# Swapping residues in a nanobody against single-stranded DNA-binding protein

The target is a bacterial single-stranded DNA-binding protein.

Target sequence: MNSVSLTGYLVANIESTEKGFVNFLLIAPRSASPGGTPRTDAIPCSCSGSEAAFAKAYLKKGSNIKVTGSIRVYGKEWCVNVNKISIGT

Starting nanobody, numbered sequentially along the chain like the target: QVQLVESGGGLVQAGGSLRLSCAVSGRISIFAAEGWFRQAPGKEREFVATIIGLGGSTLYADSVKGRFTISRDTAKNMVFLQMNSLKIEDTALYYCAVLDFFFGYDDRDESNYDYWGQGTQVTVSS

A model of the two together, with the target as the first chain:
Amino acid sequence: MNSVSLTGYLVANIESTEKGFVNFLLIAPRSASPGGTPRTDAIPCSCSGSEAAFAKAYLKKGSNIKVTGSIRVYGKEWCVNVNKISIGT
Amino acid sequence: QVQLVESGGGLVQAGGSLRLSCAVSGRISIFAAEGWFRQAPGKEREFVATIIGLGGSTLYADSVKGRFTISRDTAKNMVFLQMNSLKIEDTALYYCAVLDFFFGYDDRDESNYDYWGQGTQVTVSS
Repeated sequence: MNSVSLTGYLVANIESTEKGFVNFLLIAPRSASPGGTPRTDAIPCSCSGSEAAFAKAYLKKGSNIKVTGSIRVYGKEWCVNVNKISIGT
Repeated sequence: QVQLVESGGGLVQAGGSLRLSCAVSGRISIFAAEGWFRQAPGKEREFVATIIGLGGSTLYADSVKGRFTISRDTAKNMVFLQMNSLKIEDTALYYCAVLDFFFGYDDRDESNYDYWGQGTQVTVSS
């Protein structure tokens, strides 16, 4: 099984590519330490097809979303290959 | 739309060093590969080096390993090629190029690259 589910927010607008992919960084908050600075992970995400069209139409800097998908790897580089985006509160 | 402008080429003696720069204008994907290719007179264009993705993983042609270093300044949208211990066979027109999305595309294969500069000449003399 190769399955990922994440919630987070965007700090930059999405990117479109010549090959038809839409890319973004999802900022996923981690549990804060007591008295410490909140910690986040910057999760590289990519989507295509209908999810790319959805992202272009609705996602922007500041969007709060949930993504589901799978891990995709090339050499030492990786991303979440997103198959579903949900806008959430 | 991405535009690439190489600079820093020139004439250098064998054993010398040269640093190439590539200014990238326009928006570059977080999954882009940025590469250097070269074409010597009468030869096919060949892969030299790439730097890919957020992690900045690098790959080199065997002929330049240990002598050339690719790097970038993402804040300034600049890519660099530091060329040390230059040889006469390094004489070529050097191209900067961008592969806009590297997942599923071999970053050593020039045919996968979406944007190209016009090249900067490097000439190594004995």

Every structure and binding outcome here comes from prediction, and none has been measured.

## Trial 1: position 52

Consider arginine in place of Ile52, a residue in the binder's CDR2 loop that rests against the target's Tyr74 and Glu77. Relative to the reference, meaning the best design so far, predicted affinity is lowered.

The variant cannot be placed reliably on the target. Arginine might have paired with Glu77, but this spot probably suits a compact hydrophobic side chain better. Ile52 stays.

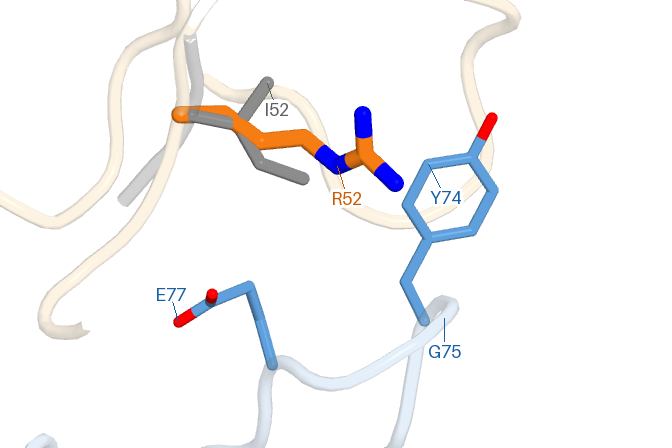
Arginine in place of Ile52 near the target's Tyr74, Gly75 and Glu77, with the old side chain gray, the new one orange and target residues blue. These views use one predicted model apiece and draw its polar contacts as dashes; only those that persist from model to model count as bonds in the text.

## Trial 2: position 55

This trial puts asparagine in place of Gly55 in CDR2, whose backbone hydrogen-bonds to the target's Glu77. The predicted verdict is a greatly impaired binder.

No dependable complex emerges. A small polar side chain may compete for the loop's hydrogen bonds and disturb its hold on Glu77. The swap is dropped.

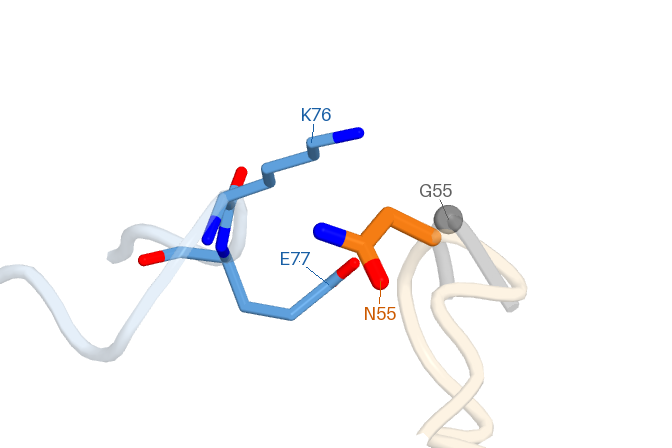
Asparagine in place of Gly55, overlaid on the reference pose beside the target's Lys76 and Glu77.

## Trial 3: positions 101 and 103

CDR3 takes tryptophan in place of Phe101 and tyrosine in place of Phe103. Phe101 touches the target's Thr17, Phe21, Asn23 and Ser46, while Phe103 nestles among Arg72, Val73, Tyr74, Glu77, Trp78 and Cys79. With both swaps, the binder is predicted to underperform the reference by a wide margin.

Its position on the target becomes uncertain. Both swaps add bulk and a polar group to well-surrounded rings, so either could spoil the fit. Neither is kept.

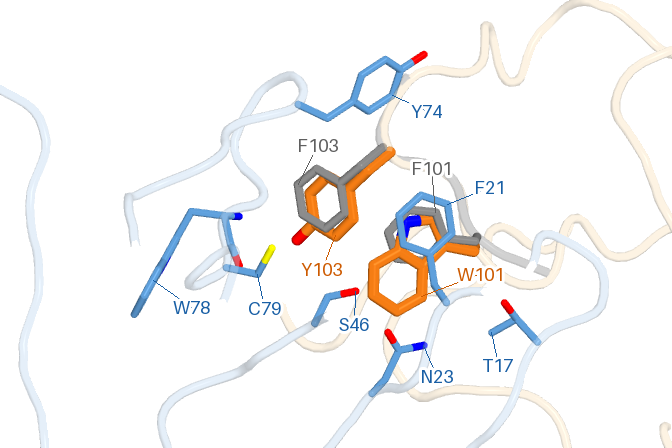
Tryptophan in place of Phe101 and tyrosine in place of Phe103, overlaid on the reference pose among target residues including Phe21, Asn23, Tyr74 and Cys79.

## Trial 4: position 112

Asn112 in CDR3 makes a backbone hydrogen bond to the target's Lys19. When serine is introduced in place of Asn112, predicted binding holds steady.

Ser112 only grazes Lys19, which suggests that the lost bond contributes little. With nothing gained, the reference keeps asparagine.

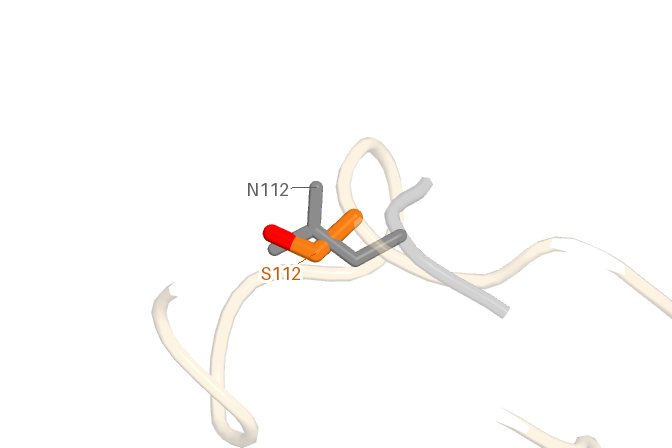
Serine in place of Asn112, with no target residue near enough to be drawn.

## Trial 5: position 106

Asp106 in CDR3 just brushes the target's Tyr74. With alanine in place of Asp106, computed affinity falls sharply.

The variant has no trustworthy binding position, and so faint a contact does not explain the loss. The aspartate may help shape CDR3 from within. It stays.

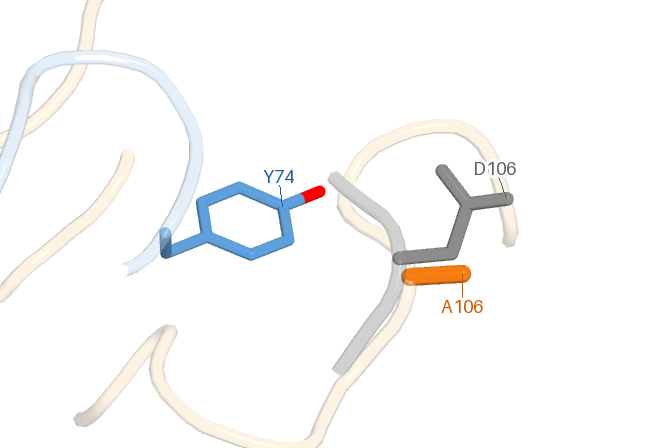
Alanine in place of Asp106 near the target's Tyr74.

## Trial 6: positions 31 and 55

Consider leucine in place of Phe31 in CDR1, together with leucine in place of Gly55. Phe31 lies against the target's Asn23, Pro44, Cys45, Ser46 and Cys79, and Gly55 offers its backbone to Glu77. Relative to the reference, predicted affinity is raised.

Leu31 retains only Asn23 and Cys79, while the binder's Ile30 trades Asn23 for Pro44. Leu55 keeps the backbone bond and also leans on Glu77, which gains further hydrogen bonds from the backbones of the binder's Gly56 and Ser57. A firmer grip on Glu77 is a plausible cause, although neither swap is tested alone. This variant becomes the reference.

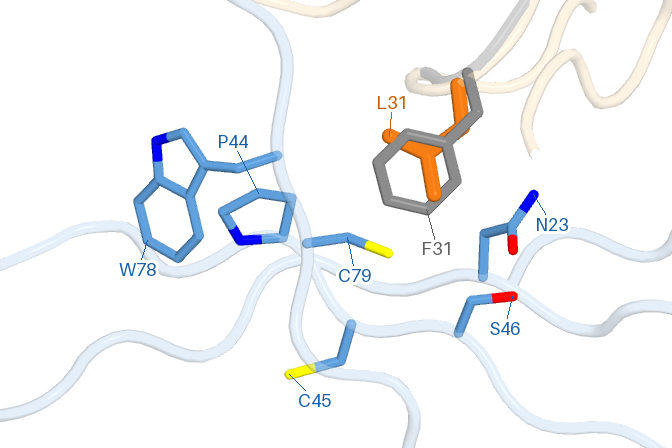
Leucine in place of Phe31 among target residues including Asn23, Pro44, Ser46 and Cys79.

## Trial 7: positions 55 and 57

This variant has histidine in place of Leu55 and aspartate in place of Ser57. Both outgoing residues touch the target's Glu77 and bond to it through their backbones, and Ser57 also uses its hydroxyl. The predicted verdict is a much poorer binder.

His55 keeps its predecessor's contacts and adds a hydrogen bond to Glu77. Asp57 bonds to the backbone of the target's Lys76 instead, and brings a negative charge close to Glu77. The binder's Gly56 loses its bond to Glu77, and its Leu99 leaves the target's Lys19. Repulsion between the two acids probably contributes, though histidine may share the blame. Both swaps are discarded.

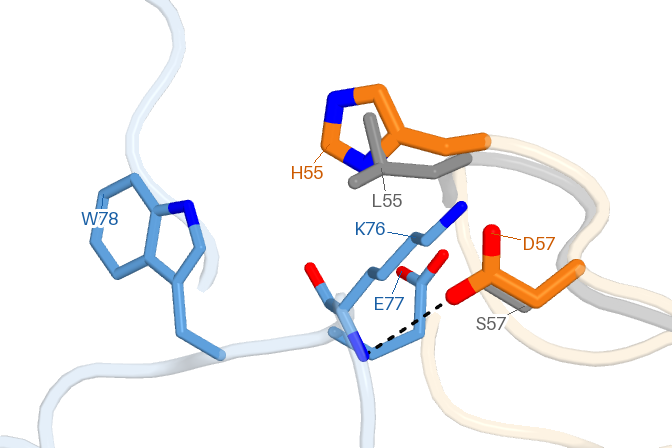
Histidine in place of Leu55 and aspartate in place of Ser57 beside the target's Lys76, Glu77 and Trp78.

## Trial 8: positions 99 and 103

CDR3 receives phenylalanine in place of Leu99, which touches the target's Lys19, and glutamate in place of Phe103, which meets the strands running from Arg72 to Cys79. So altered, the binder is expected to fall far short of the reference.

No reliable pose is found. Burying a carboxylate where an aromatic ring sat is likely to be costly, even with Arg72 nearby, but the larger residue at 99 could also interfere. The reference is unchanged.

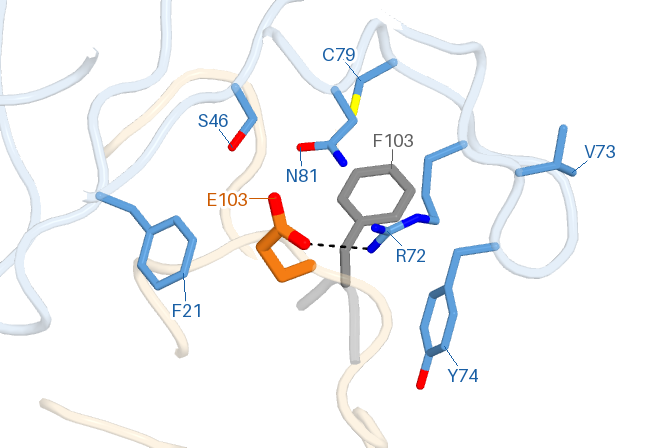
Glutamate in place of Phe103 among target residues including Arg72, Val73, Tyr74 and Cys79.

## Trial 9: positions 100 and 101

The swaps are arginine in place of Asp100 and tryptophan in place of Phe101. Asp100 touches the target's Thr17 and Glu18, bonds to the Glu18 backbone and forms a salt bridge with Lys19. Phe101 meets Thr17, Phe21, Asn23 and Ser46. When both swaps enter the reference, predicted binding declines.

Arg100 still touches Thr17, bonds to the Ser16 backbone and forms a salt bridge with Glu18. Trp101 keeps Phe21 and Ser46 and reaches Cys79, but loses Thr17 and Asn23. Elsewhere on the binder, Asp114 comes near the like-charged Glu18, Ile30 loses its packing with Glu15, and Leu99 leaves Lys19. These disturbances seem to outweigh the new salt bridge, and neither swap is retained.

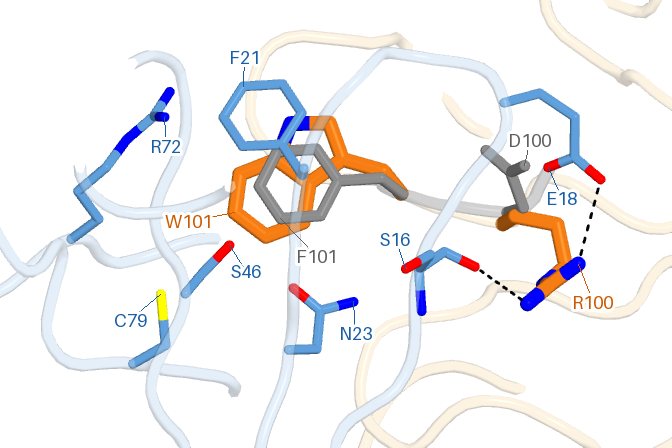
Arginine in place of Asp100 and tryptophan in place of Phe101 near target residues including Ser16, Glu18, Phe21 and Ser46.

## Trial 10: positions 101 and 114

CDR3 now takes methionine in place of Phe101 and asparagine in place of Asp114. Phe101 still contacts the target's Thr17, Phe21, Asn23 and Ser46, and Asp114 forms a salt bridge with Lys19. With the pair introduced, modelled affinity rises.

Met101 touches only Phe21, and Asn114 skims Glu18 and Lys19. The binder's Asp100 also loses its packing with Glu18 and its salt bridge to Lys19, so the contacts do not account for the gain. Flexible methionine may fit more easily, or removing an acid near Glu18 may help. Both swaps enter the reference.

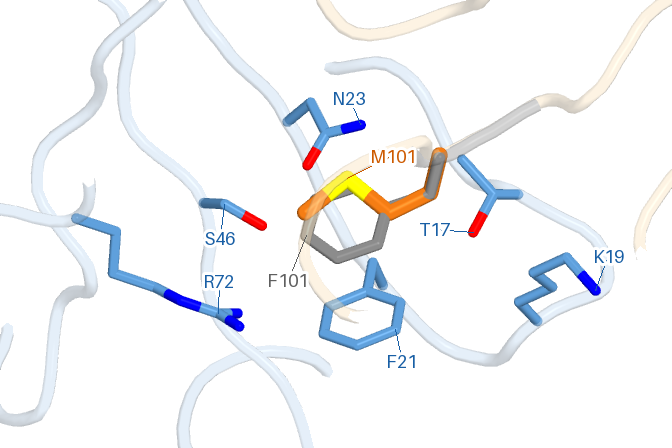
Methionine in place of Phe101 near target residues including Thr17, Lys19, Phe21 and Asn23.

## Trial 11: positions 29 and 56

Consider arginine in place of Ser29 in CDR1 and valine in place of Gly56 in CDR2. Ser29 hydrogen-bonds to the target's Glu15 and Asn23, and the Gly56 backbone bonds to Glu77. Against the reference, predicted affinity is greatly lowered.

The binder cannot be docked with any assurance. Branched valine may resist a backbone shape that glycine adopts easily, although arginine's part cannot be separated out. Both swaps are dropped.

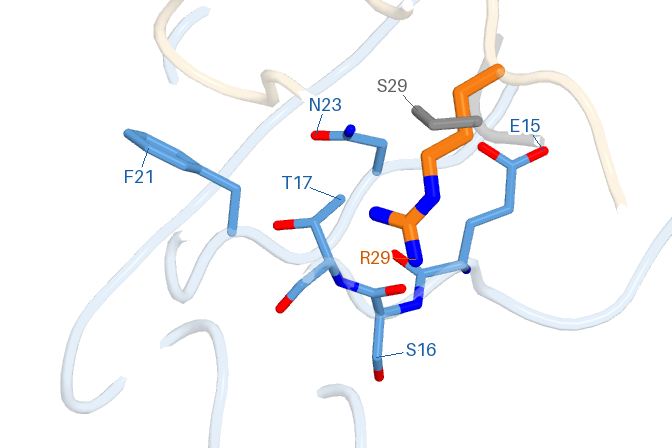
Arginine in place of Ser29, overlaid on the reference pose near target residues including Glu15, Ser16 and Asn23.

## Trial 12: positions 100 and 103

This trial puts threonine in place of Asp100 and histidine in place of Phe103. Asp100 touches the target's Thr17 and bonds to the Glu18 backbone, while Phe103 occupies the patch around Tyr74, Trp78 and Cys79. The computed verdict is a severely impaired binder.

The predicted complex is unreliable. Histidine is smaller and more polar than phenylalanine and may fill the patch poorly, while threonine may fail to reach the Glu18 backbone. Neither is carried forward.

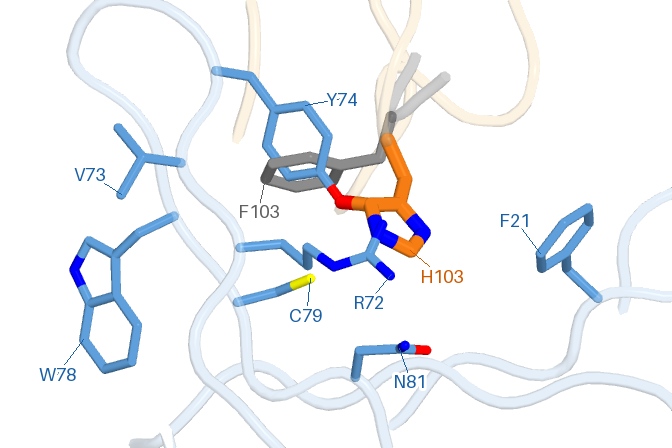
Histidine in place of Phe103 among target residues including Arg72, Tyr74, Trp78 and Cys79.

## Trial 13: position 29

The binder's Ser29 hydrogen-bonds to the target's Glu15 and Asn23. With lysine in place of Ser29, the binder is predicted to outperform the reference.

Lys29 gives up both bonds, lies along Glu15 and bonds to the Ser16 backbone. Nearby, the binder's Ile30 moves from Pro44 back to Asn23, Asp100 regains packing with Glu18 and Met101 reaches Thr17, while Leu99 leaves Lys19. Lysine's length and positive charge plausibly suit this acidic edge, though no salt bridge appears. The result also casts more suspicion on Val56 in trial 11, without clearing the bulkier arginine. Lys29 joins the reference.

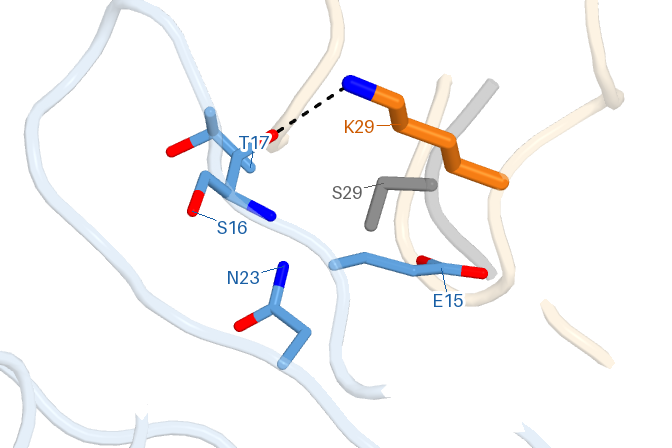
Lysine in place of Ser29 beside the target's Glu15, Ser16, Thr17 and Asn23.

## Trial 14: position 34

Glu34 in the binder's CDR1 makes no lasting contact with the target. When threonine is introduced in place of Glu34, predicted binding declines steeply.

The variant finds no convincing position, and interface contacts offer no explanation. Glu34 may support the binding loops from beneath. It is retained.

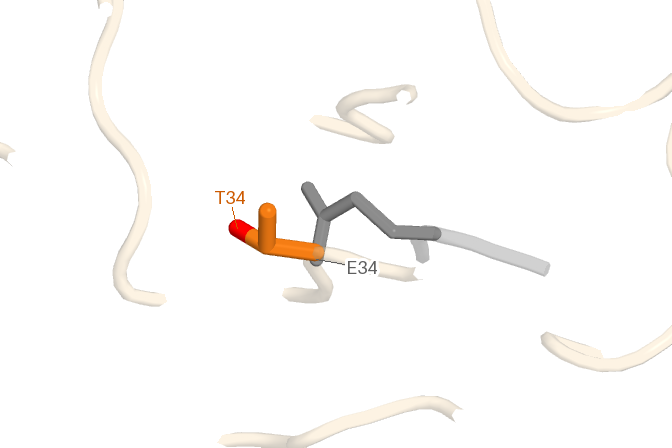
Threonine in place of Glu34, with no target residue within drawing distance.

## Trial 15: positions 106 and 112

The swaps are valine in place of Asp106, which grazes the target's Tyr74, and tryptophan in place of Asn112, whose backbone bonds to Lys19. With both introduced, expected affinity falls a long way.

How this variant would sit on the target is unresolved. Removing Asp106 is enough for a large predicted loss in trial 5, so it may be enough here. Position 112 tolerates serine, but tryptophan could crowd it. Both swaps are set aside.

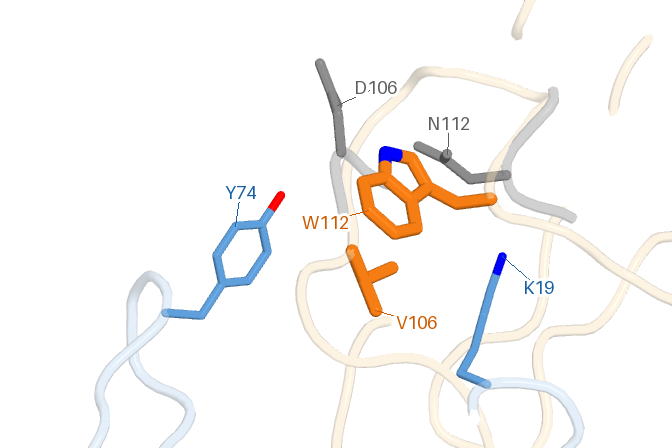
Valine in place of Asp106 and tryptophan in place of Asn112, overlaid on the reference pose near the target's Lys19 and Tyr74.

## Trial 16: positions 54 and 55

Consider asparagine in place of Leu54 and aspartate in place of Leu55. Leu54 rests on the target's Leu25 and Pro44, Leu55 rests on Lys76 and Glu77, and both backbones bond to Glu77. Relative to the reference, predicted affinity is much lower.

No credible pose results. The pair removes two hydrophobic side chains and sets an acid beside Glu77, and either change could loosen CDR2. Both leucines stay.

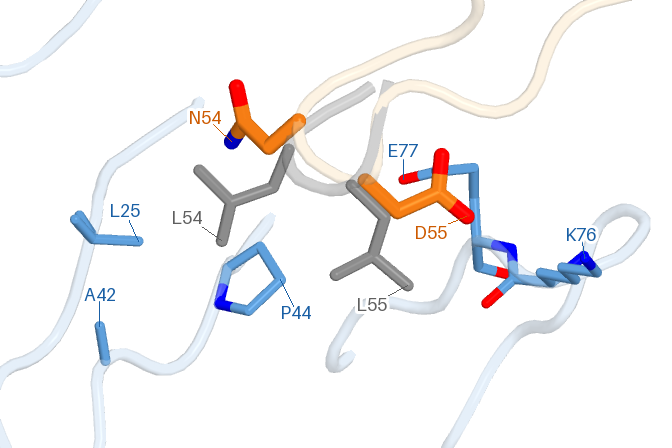
Asparagine in place of Leu54 and aspartate in place of Leu55, overlaid on the reference pose near target residues including Leu25, Pro44, Lys76 and Glu77.

## The best design

The best design is the reference from trial 13, carrying Lys29, Leu31, Leu55, Met101 and Asn114. It is predicted to bind far better than the starting nanobody, and its interface is modelled with confidence.

Final sequence: QVQLVESGGGLVQAGGSLRLSCAVSGRIKILAAEGWFRQAPGKEREFVATIIGLLGSTLYADSVKGRFTISRDTAKNMVFLQMNSLKIEDTALYYCAVLDMFFGYDDRDESNYNYWGQGTQVTVSS

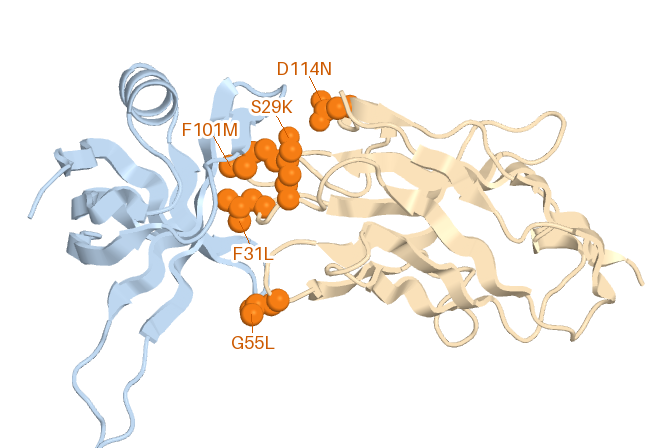
The final complex, with the target pale blue, the binder pale orange and the side chains that differ from the start as orange spheres.

## What this target wants from a binder

The predictions favor a CDR2 that surrounds the target's Glu77 with hydrogen bonds from the backbone of binder residues 54 to 57 and the Ser57 hydroxyl. Hydrophobic side chains at 52, 54 and 55 complete that grip. Arginine at 52 and asparagine at 55 each lower predicted binding, as do the paired swaps that put an acid at 55 or 57 or valine at 56.

In CDR3, they favor phenylalanine at 103 against the target's strands from Arg72 to Cys79, with the binder's Phe102 and Asp107 also meeting Tyr74. Tyrosine, glutamate and histidine at 103 all appear in much poorer variants, though never alone. Along the target's Thr17 to Phe21, the preferred combination is aspartate at 100, flexible methionine at 101 and neutral asparagine at 114. Both variants with tryptophan at 101 fare worse, and the salt bridges to Lys19 appear dispensable.

In CDR1, the predictions favor lysine at 29 beside the target's Glu15 and Ser16, with hydrophobic Ile30 and Leu31 covering the surface around Asn23. They also favor keeping the binder's Glu34 and Asp106, which make little or no contact with the target yet are costly to replace.